User: How can a small helical binder cover a site that mixes exposed hydrophobic side chains with charged and polar ones?

Advisor: It has to bury the greasy surface while giving polar groups partners in place of the water they lose. The target here is an Antitoxin Xre/MbcA/ParS-like toxin-binding domain-containing protein from Pseudomonadota. All structures and outcomes here are predictions, with no binding measurements behind them.

User: These are the sequences.

Target: MLPKMLKEAAMLIQARKAVLANGDWLTSAEVAQLAGLSTRNPSAQPNKWKRQGQIFTIHHGGVDYFPGYGLDRETGFRPVKTLARVIDAFAGHKDGWGMAYWFHSVNSFLGGNRPQDLLATTPERVIEAALDEVQEVVHG

Starting binder: NGYVDWENASPRERRKYMLHDELEELDVALEPLMAQLKQAKASGASPAVIERLERAFKSDFRAYKSVLAQLAQ

Predicted structure:
Amino acid sequence: MLPKMLKEAAMLIQARKAVLANGDWLTSAEVAQLAGLSTRNPSAQPNKWKRQGQIFTIHHGGVDYFPGYGLDRETGFRPVKTLARVIDAFAGHKDGWGMAYWFHSVNSFLGGNRPQDLLATTPERVIEAALDEVQEVVHG
Amino acid sequence: NGYVDWENASPRERRKYMLHDELEELDVALEPLMAQLKQAKASGASPAVIERLERAFKSDFRAYKSVLAQLAQ
């Protein structure tokens, strides 16, 4: 019981640290600056994107953080267009942290690649992986 | 800077923010307990000290797991 609990706790703590270290996490103000948005209320537009399901956030240290990998340099750092479809696939199954863990983790459907590394280059594969993940959760 | 959009958060979203805050507090508490327990065992601390640390760890980790279960709902 105790040795198993210690292993599990260590795994959970390290997984959380790994996600935080590897997502290029940005505050809403940092996103607004990167995207060249208005300074009057710089948080308004990124928070609207989140509410509309175009991007997700994680809550950490009392702050919402946006994933850098979810922003598309080619559109001026707006949300990656297909990310909304991934978020929609996970609706009711994963919250922001749940998605962050999934995007960070090596994925067998994706040949051992992380979804966050493929989102910009092969977004349809990432969407398929998300749908496969949800299908397994329903059966499990 | 990075302010939570509390004003537009639904009751469900507000609950999840609060659960994540609680999870973070427990994460902060668990790490030093695990280190203290490892050190106590390595240095041959008394059974009473080890038992106190084990009890504190179990209590905090069970609370941690309970918060995870609530987040999954």
């Amino acid at each position: 019981m105790l040795p198993k609990m210690l292993k599990e706790a260590a795994m959970l703590i390290q997984a959380r640290k790994a996600v935080l270290a590897n997502g290029d996490w940005l505050t809403s103000a940092e996103v607004a600056q990167l995207a060249g948005l208005s300074t009057r209320n710089p948080s308004a537009q990124p928070n609207k994107w989140k509410r509309q399901g175009q991007i997700f956030t994680i809550h950490h240290g009392g702050v919402d953080y946006f994933p850098g990998y979810g922003l598309d340099r080619e559109t001026g750092f707006r949300p990656v267009k297909t990310l909304a479809r991934v978020i929609d696939a996970f609706a009711g199954h994963k919250d922001g942290w749940g998605m962050a863990y999934w995007f960070h983790s090596v994925n067998s459907f994706l040949g051992g690649n992380r979804p966050q590394d493929l989102l910009a280059t092969t977004p349809e594969r990432v969407i398929e992986a998300a749908l496969d993940e949800v299908q397994e959760v329903v059966h499990g | 800077n990075g302010y939570v959009d509390w004003e537009n958060a639904s009751p469900r979203e507000r609950r999840k923010y609060m659960l994540h805050d609680e999870l973070e507090e427990l994460d902060v508490a668990l790490e030093p307990l695990m280190a203290q327990l490892k050190q106590a065992k390595a240095s041959g601390a008394s059974p009473a000290v080890i038992e106190r640390l084990e009890r504190a760890f179990k209590s905090d980790f069970r609370a941690y797991k309970s918060v995870l279960a609530q987040l999954a709902q």

The binder has an opening loop and two helices, and each round alters the baseline, the best design so far. What do Y3N and D27E do?

Advisor: Loop residue Y3 has no steady contact, and D27, in the first helix, rests on target I13. The pair ranks higher and becomes the baseline. N3 hydrogen-bonds to target S28 and the D64 backbone, while the longer E27 keeps I13 and reaches a salt bridge with R16. Either gain could be responsible.

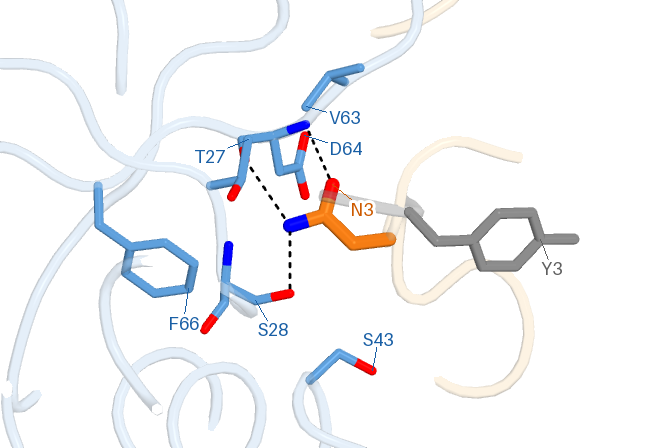
Y3N near target S28 and D64, with the old side chain gray, the new one orange and target residues blue. These views use one predicted model apiece and draw its polar contacts as dashes; only those that persist from model to model count as bonds in the text.

User: What about V4S with E24V?

Advisor: V4 lies against target V63. E24, in the first helix, pairs with target R16 and hydrogen-bonds to H60 and the G61 backbone. Predicted binding is essentially unchanged, so the baseline stays. S4 only brushes the target, and V24 keeps just the packing on H60, suggesting that E24's polar bonds are dispensable.

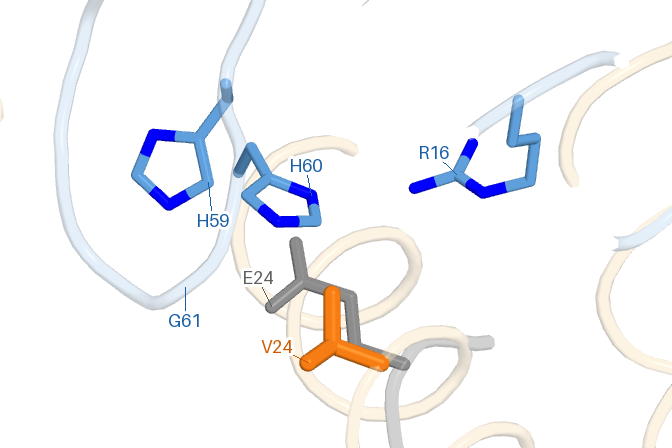
E24V beside target R16, H60 and G61.

User: And D21E with E24P?

Advisor: D21 hydrogen-bonds to target H59, one helical turn from E24 and its bonds to R16, H60 and G61. This design ranks about level and is not kept. E21 retains the H59 bond, and P24 leans on H60. Even proline, which usually strains a helix, appears tolerated here.

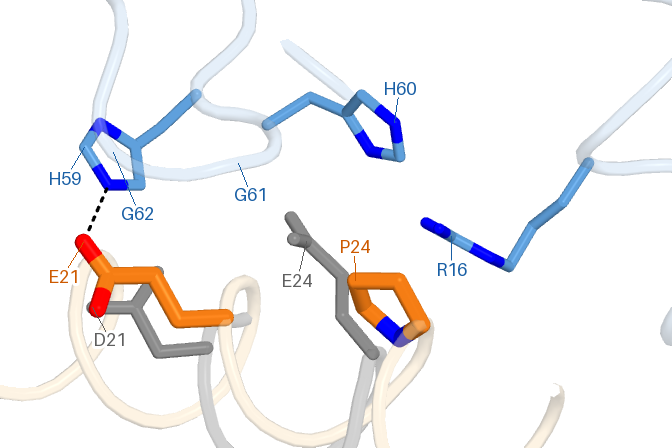
E24P and D21E near target R16, H59 and H60.

User: How do N8A, D21L and F57V fare?

Advisor: N8 touches target R51, D21 bonds to H59, and F57, in the second helix, nestles among target L2, M5, L6 and A9. The result is a far poorer predicted binder. A8 hardly reaches R51, L21 loses the hydrogen bond, and V57 meets only L6. Uncovering that hydrophobic patch is a plausible cause, though the substitutions cannot be separated.

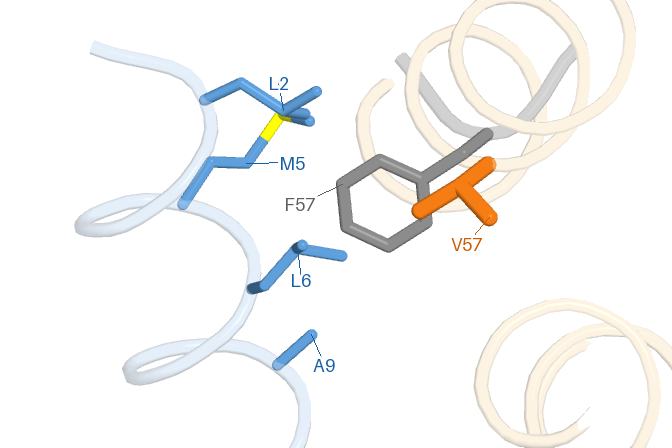
F57V facing target L2, M5, L6 and A9.

User: What happens with Y17R and E24D?

Advisor: Y17, in the first helix, hydrogen-bonds to target K50 and D64 and touches H59, while E24 engages R16, H60 and G61. The ranking barely moves, and the baseline stands. D24 preserves those interactions. R17 forms a salt bridge with D64 but brings its positive charge near K50, so attraction and repulsion may cancel.

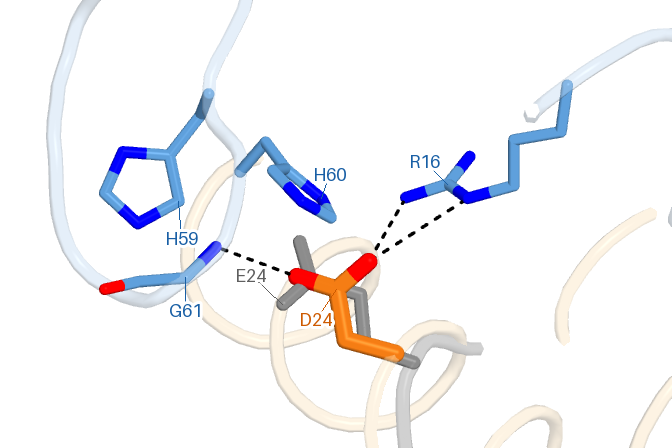
E24D beside target R16, H60 and G61.

User: What about N3M and K41M?

Advisor: N3 bonds to target S28 and the D64 backbone, and K41, late in the first helix, grazes target L2. Predicted binding stays about the same, and neither is kept. M3 has no lasting contact, but M41 and binder L37 now settle against L2. That added burial may offset the lost bonds, or both may matter little.

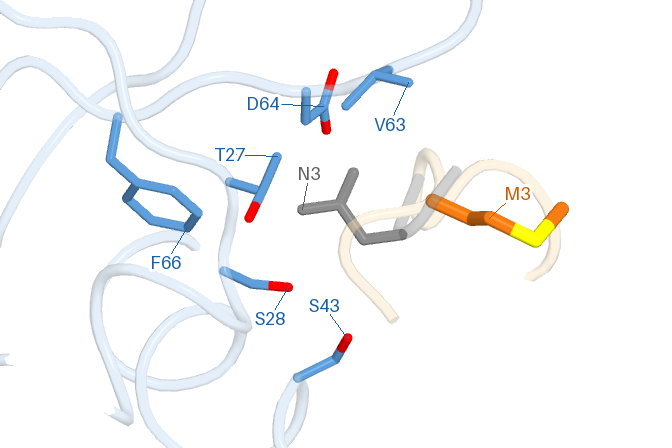
N3M near target S28 and D64.

User: And V4S with H20Q?

Advisor: V4 touches target V63, and H20, in the first helix, lies against target W97. By the model, this design is about as likely to bind, so the baseline holds. Q20 keeps the packing and hydrogen-bonds to R16 and W97. However, S4 loses V63 and binder Y17 loses its bond to target K50, perhaps balancing the gain.

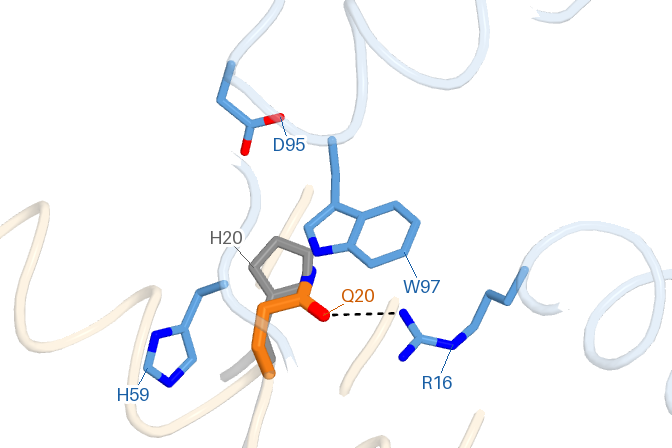
H20Q near target R16 and W97.

User: What if H20Q, E24V and K41R come together?

Advisor: H20 rests on target W97, E24 bonds to R16, H60 and G61, and K41 skims L2. Predicted binding is improved, and all three enter the baseline. Q20 bonds to target R16 and W97 and touches H59, V24 sits on H60, and R41 joins binder L37 against target L2. Glutamine may suit this spot because its amide both accepts and donates hydrogen bonds. H20Q and E24V each made little difference alongside V4S, so the gain could come from K41R, the combination or keeping V4.

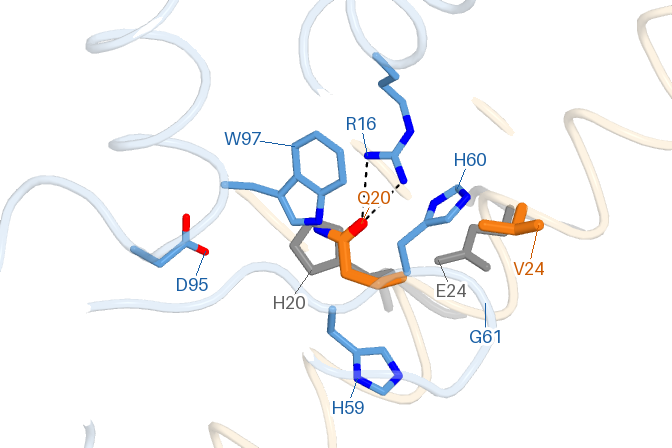
E24V and H20Q near target R16, H60 and W97.

User: How do L30M and F57Y compare with that baseline?

Advisor: L30 covers target I13, and F57 spans L2, M5, L6 and A9. The pair ranks far lower. M30 makes only glancing contact, while Y57 bonds to the backbone of target M5 but loses L2. A hydroxyl may fit poorly in this nonpolar patch, although the loosened contact with I13 could also be costly.

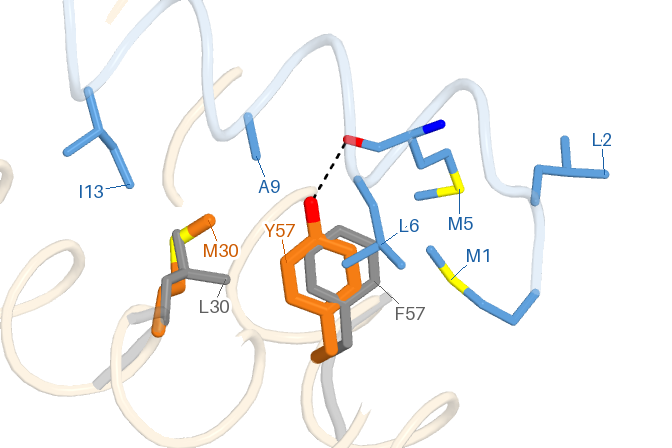
F57Y and L30M against target L2, M5, L6, A9 and I13.

User: What about D21E with F57I?

Advisor: D21 now bonds to target H59 and the G62 backbone, and F57 fills its hydrophobic patch. The design is less likely to bind, by the model. E21 keeps those bonds and adds the G61 backbone, whereas I57 touches only target M1 and L6. Since D21E was tolerated earlier, suspicion falls on isoleucine, which is hydrophobic but lacks the ring's breadth.

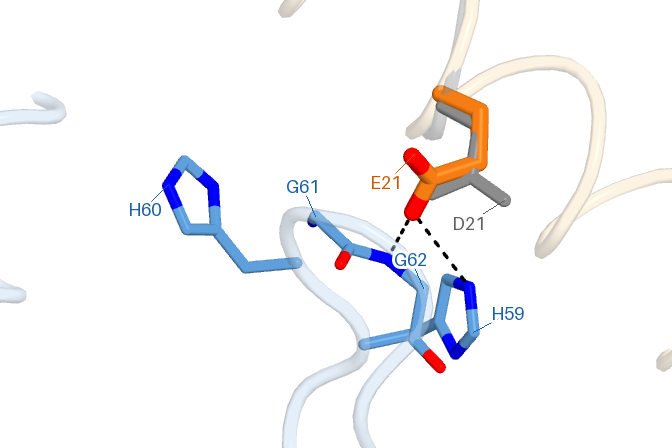
D21E beside target H59, G61 and G62.

User: And D5H, R41Q and F57Y?

Advisor: Loop residue D5 touches target N47 and forms a salt bridge with R51, while R41 and F57 both contact target L2. Predicted binding is reduced. H5 and Q41 have no steady partners, and Y57 again bonds to the M5 backbone while losing L2. With contacts gone at both ends of the interface, no single substitution can be blamed.

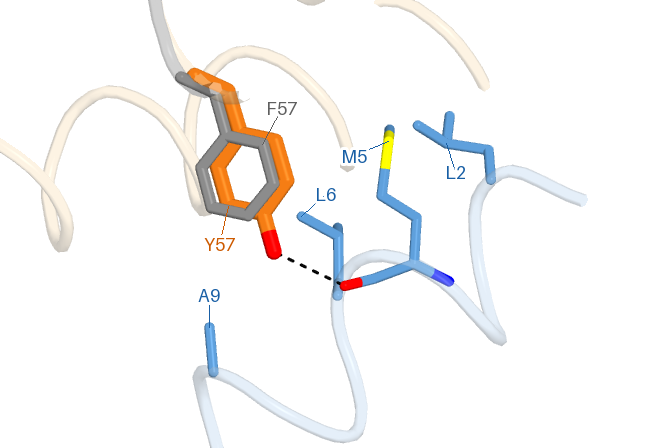
F57Y among target L2, M5, L6 and A9.

User: What do E27N and K58A do?

Advisor: E27 touches target I13 and pairs with R16, and K58, in the second helix, lies on target M5. The design ranks roughly the same, leaving the baseline in place. Both shorter side chains withdraw to faint contact. The R16 salt bridge therefore seems optional, perhaps because binder Q20 also engages that arginine.

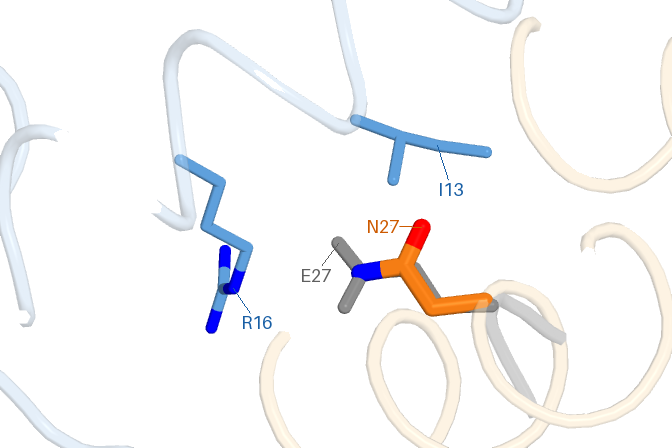
E27N near target I13 and R16.

User: What about E27G with F61M?

Advisor: E27 meets target I13 and R16, and F61, in the second helix, rests on target E8, A9 and L12. This is a much poorer predicted binder. The model finds no reliable placement for it, so new contacts cannot be read. Glycine may destabilize the first helix, and flexible methionine may replace a flat ring poorly, but both ideas are conjecture.

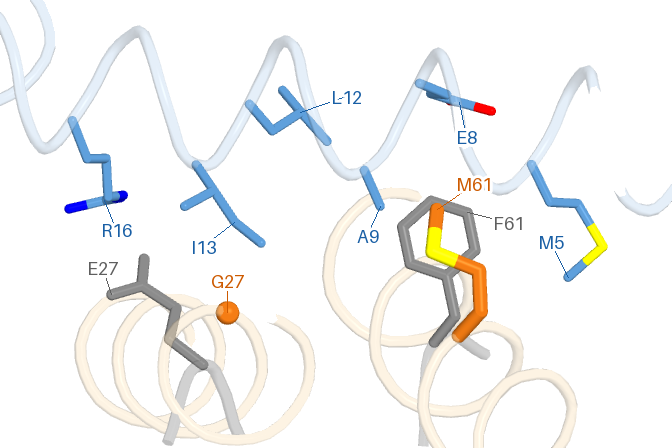
F61M and E27G with target E8, A9, L12, I13 and R16.

User: How about E31W, E54S and Y64F?

Advisor: E31 touches target I13 and pairs with K17. In the second helix, E54 touches target L2 and Y64 covers L12. Predicted binding is about unchanged, and the baseline remains. W31 lies on target I13 and Q14, S54 nearly loses L2, and F64 covers L12 and I13. Extra nonpolar contact may compensate for the lost salt bridge.

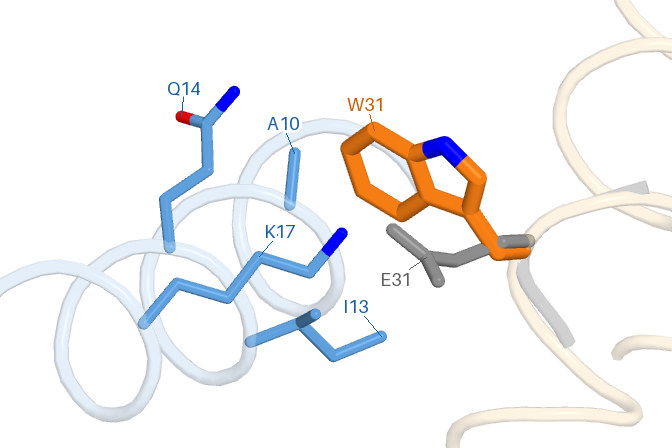
E31W near target I13, Q14 and K17.

User: And N3D, V4S and Y17R?

Advisor: N3 bonds to target S28, N47 and D64, V4 touches V63 and D64, and Y17 bonds to K50 and rests on H59. The ranking is much the same, so none is adopted. D3 loses those bonds, but S4 hydrogen-bonds to target D64, and R17 again pairs with D64 close to K50. This polar region seems to accept alternative bonding patterns.

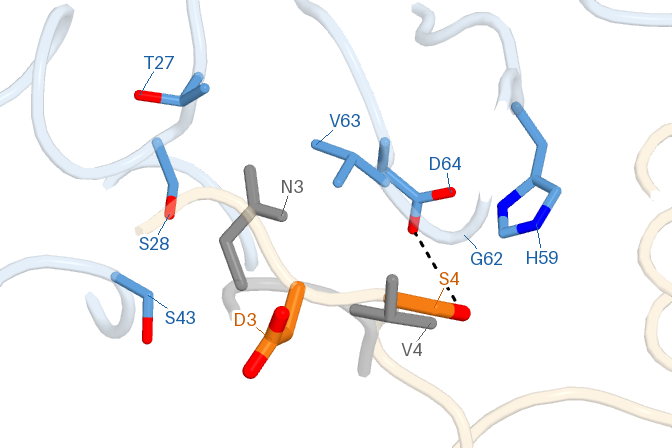
N3D and V4S near target S28, V63 and D64.

User: What happens with G2N, D5H and F61D?

Advisor: G2 skims target G62 and V63, D5 engages N47 and R51, and F61 covers E8, A9 and L12. The design ranks lower. N2 brushes target S43, H5 trades the salt bridge for a hydrogen bond to D64, and D61 hardly touches M5 and A9. A carboxylate probably suits this mostly nonpolar surface beside acidic E8 poorly, though both rounds containing D5H also rank lower.

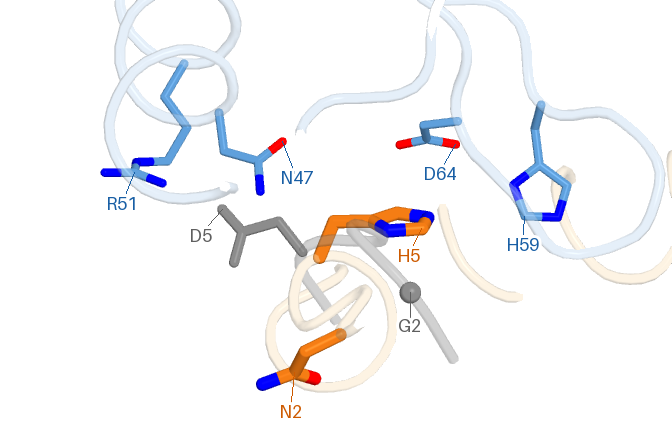
D5H and G2N near target N47, R51 and D64.

User: What about D21H and L37R?

Advisor: D21 bonds to target H59 and the G62 backbone, and L37, in the first helix, lies on target L2 and L6. By the model, binding becomes less likely. H21 finds no stable partner, R37 keeps only L6, and binder R41 slips off L2. Losing the hydrogen bonds or placing a charge among leucines could each explain the drop.

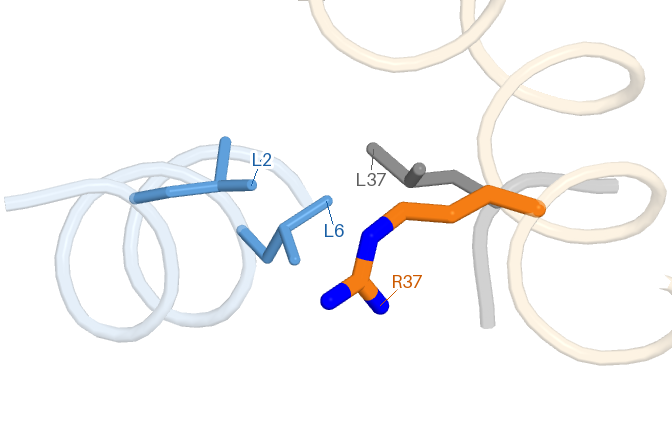
L37R beside target L2 and L6.

User: Which design comes out best overall?

Advisor: The one from round eight, carrying Y3N, H20Q, E24V, D27E and K41R. It ranks higher than the start, and its interface is predicted with confidence.

Its sequence: NGNVDWENASPRERRKYMLQDELVELEVALEPLMAQLKQARASGASPAVIERLERAFKSDFRAYKSVLAQLAQ

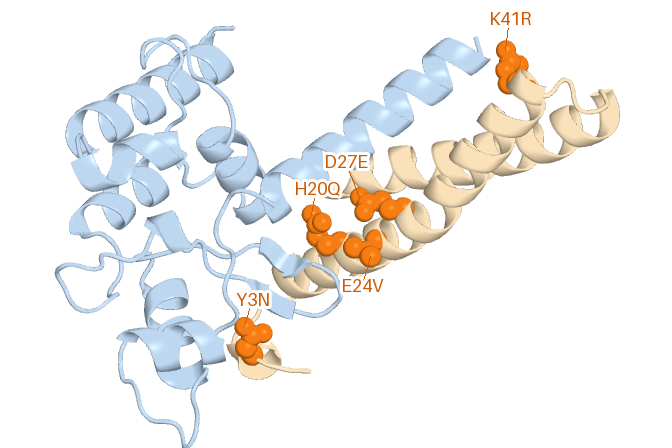
The final complex, with the target pale blue, the binder pale orange and side chains that differ from the start as orange spheres.

User: So what does this target want from a binder?

Advisor: The predictions favor broad nonpolar coverage of the target helix running from L2 to I13. Binder F57 and F61 appear central, supported by L30, M34, L37 and an aromatic residue at 64. Every design replacing either phenylalanine ranks lower, although always with other substitutions present.

Beyond that helix, the predictions favor an acid at binder position 21 for target H59 and D5 opposite target R51. The best design also places Q20 between target R16 and W97, N3 against S28 and R41 on L2, though their individual value is unresolved. Binder position 24 accepts varied side chains, and the salt bridges from 27 and 31 seem replaceable.

The changes to avoid, judging by the lower-ranking combinations, are smaller or more polar side chains at binder positions 57 and 61, a charge at 37, glycine at 27, and loss of the acids at 5 and 21.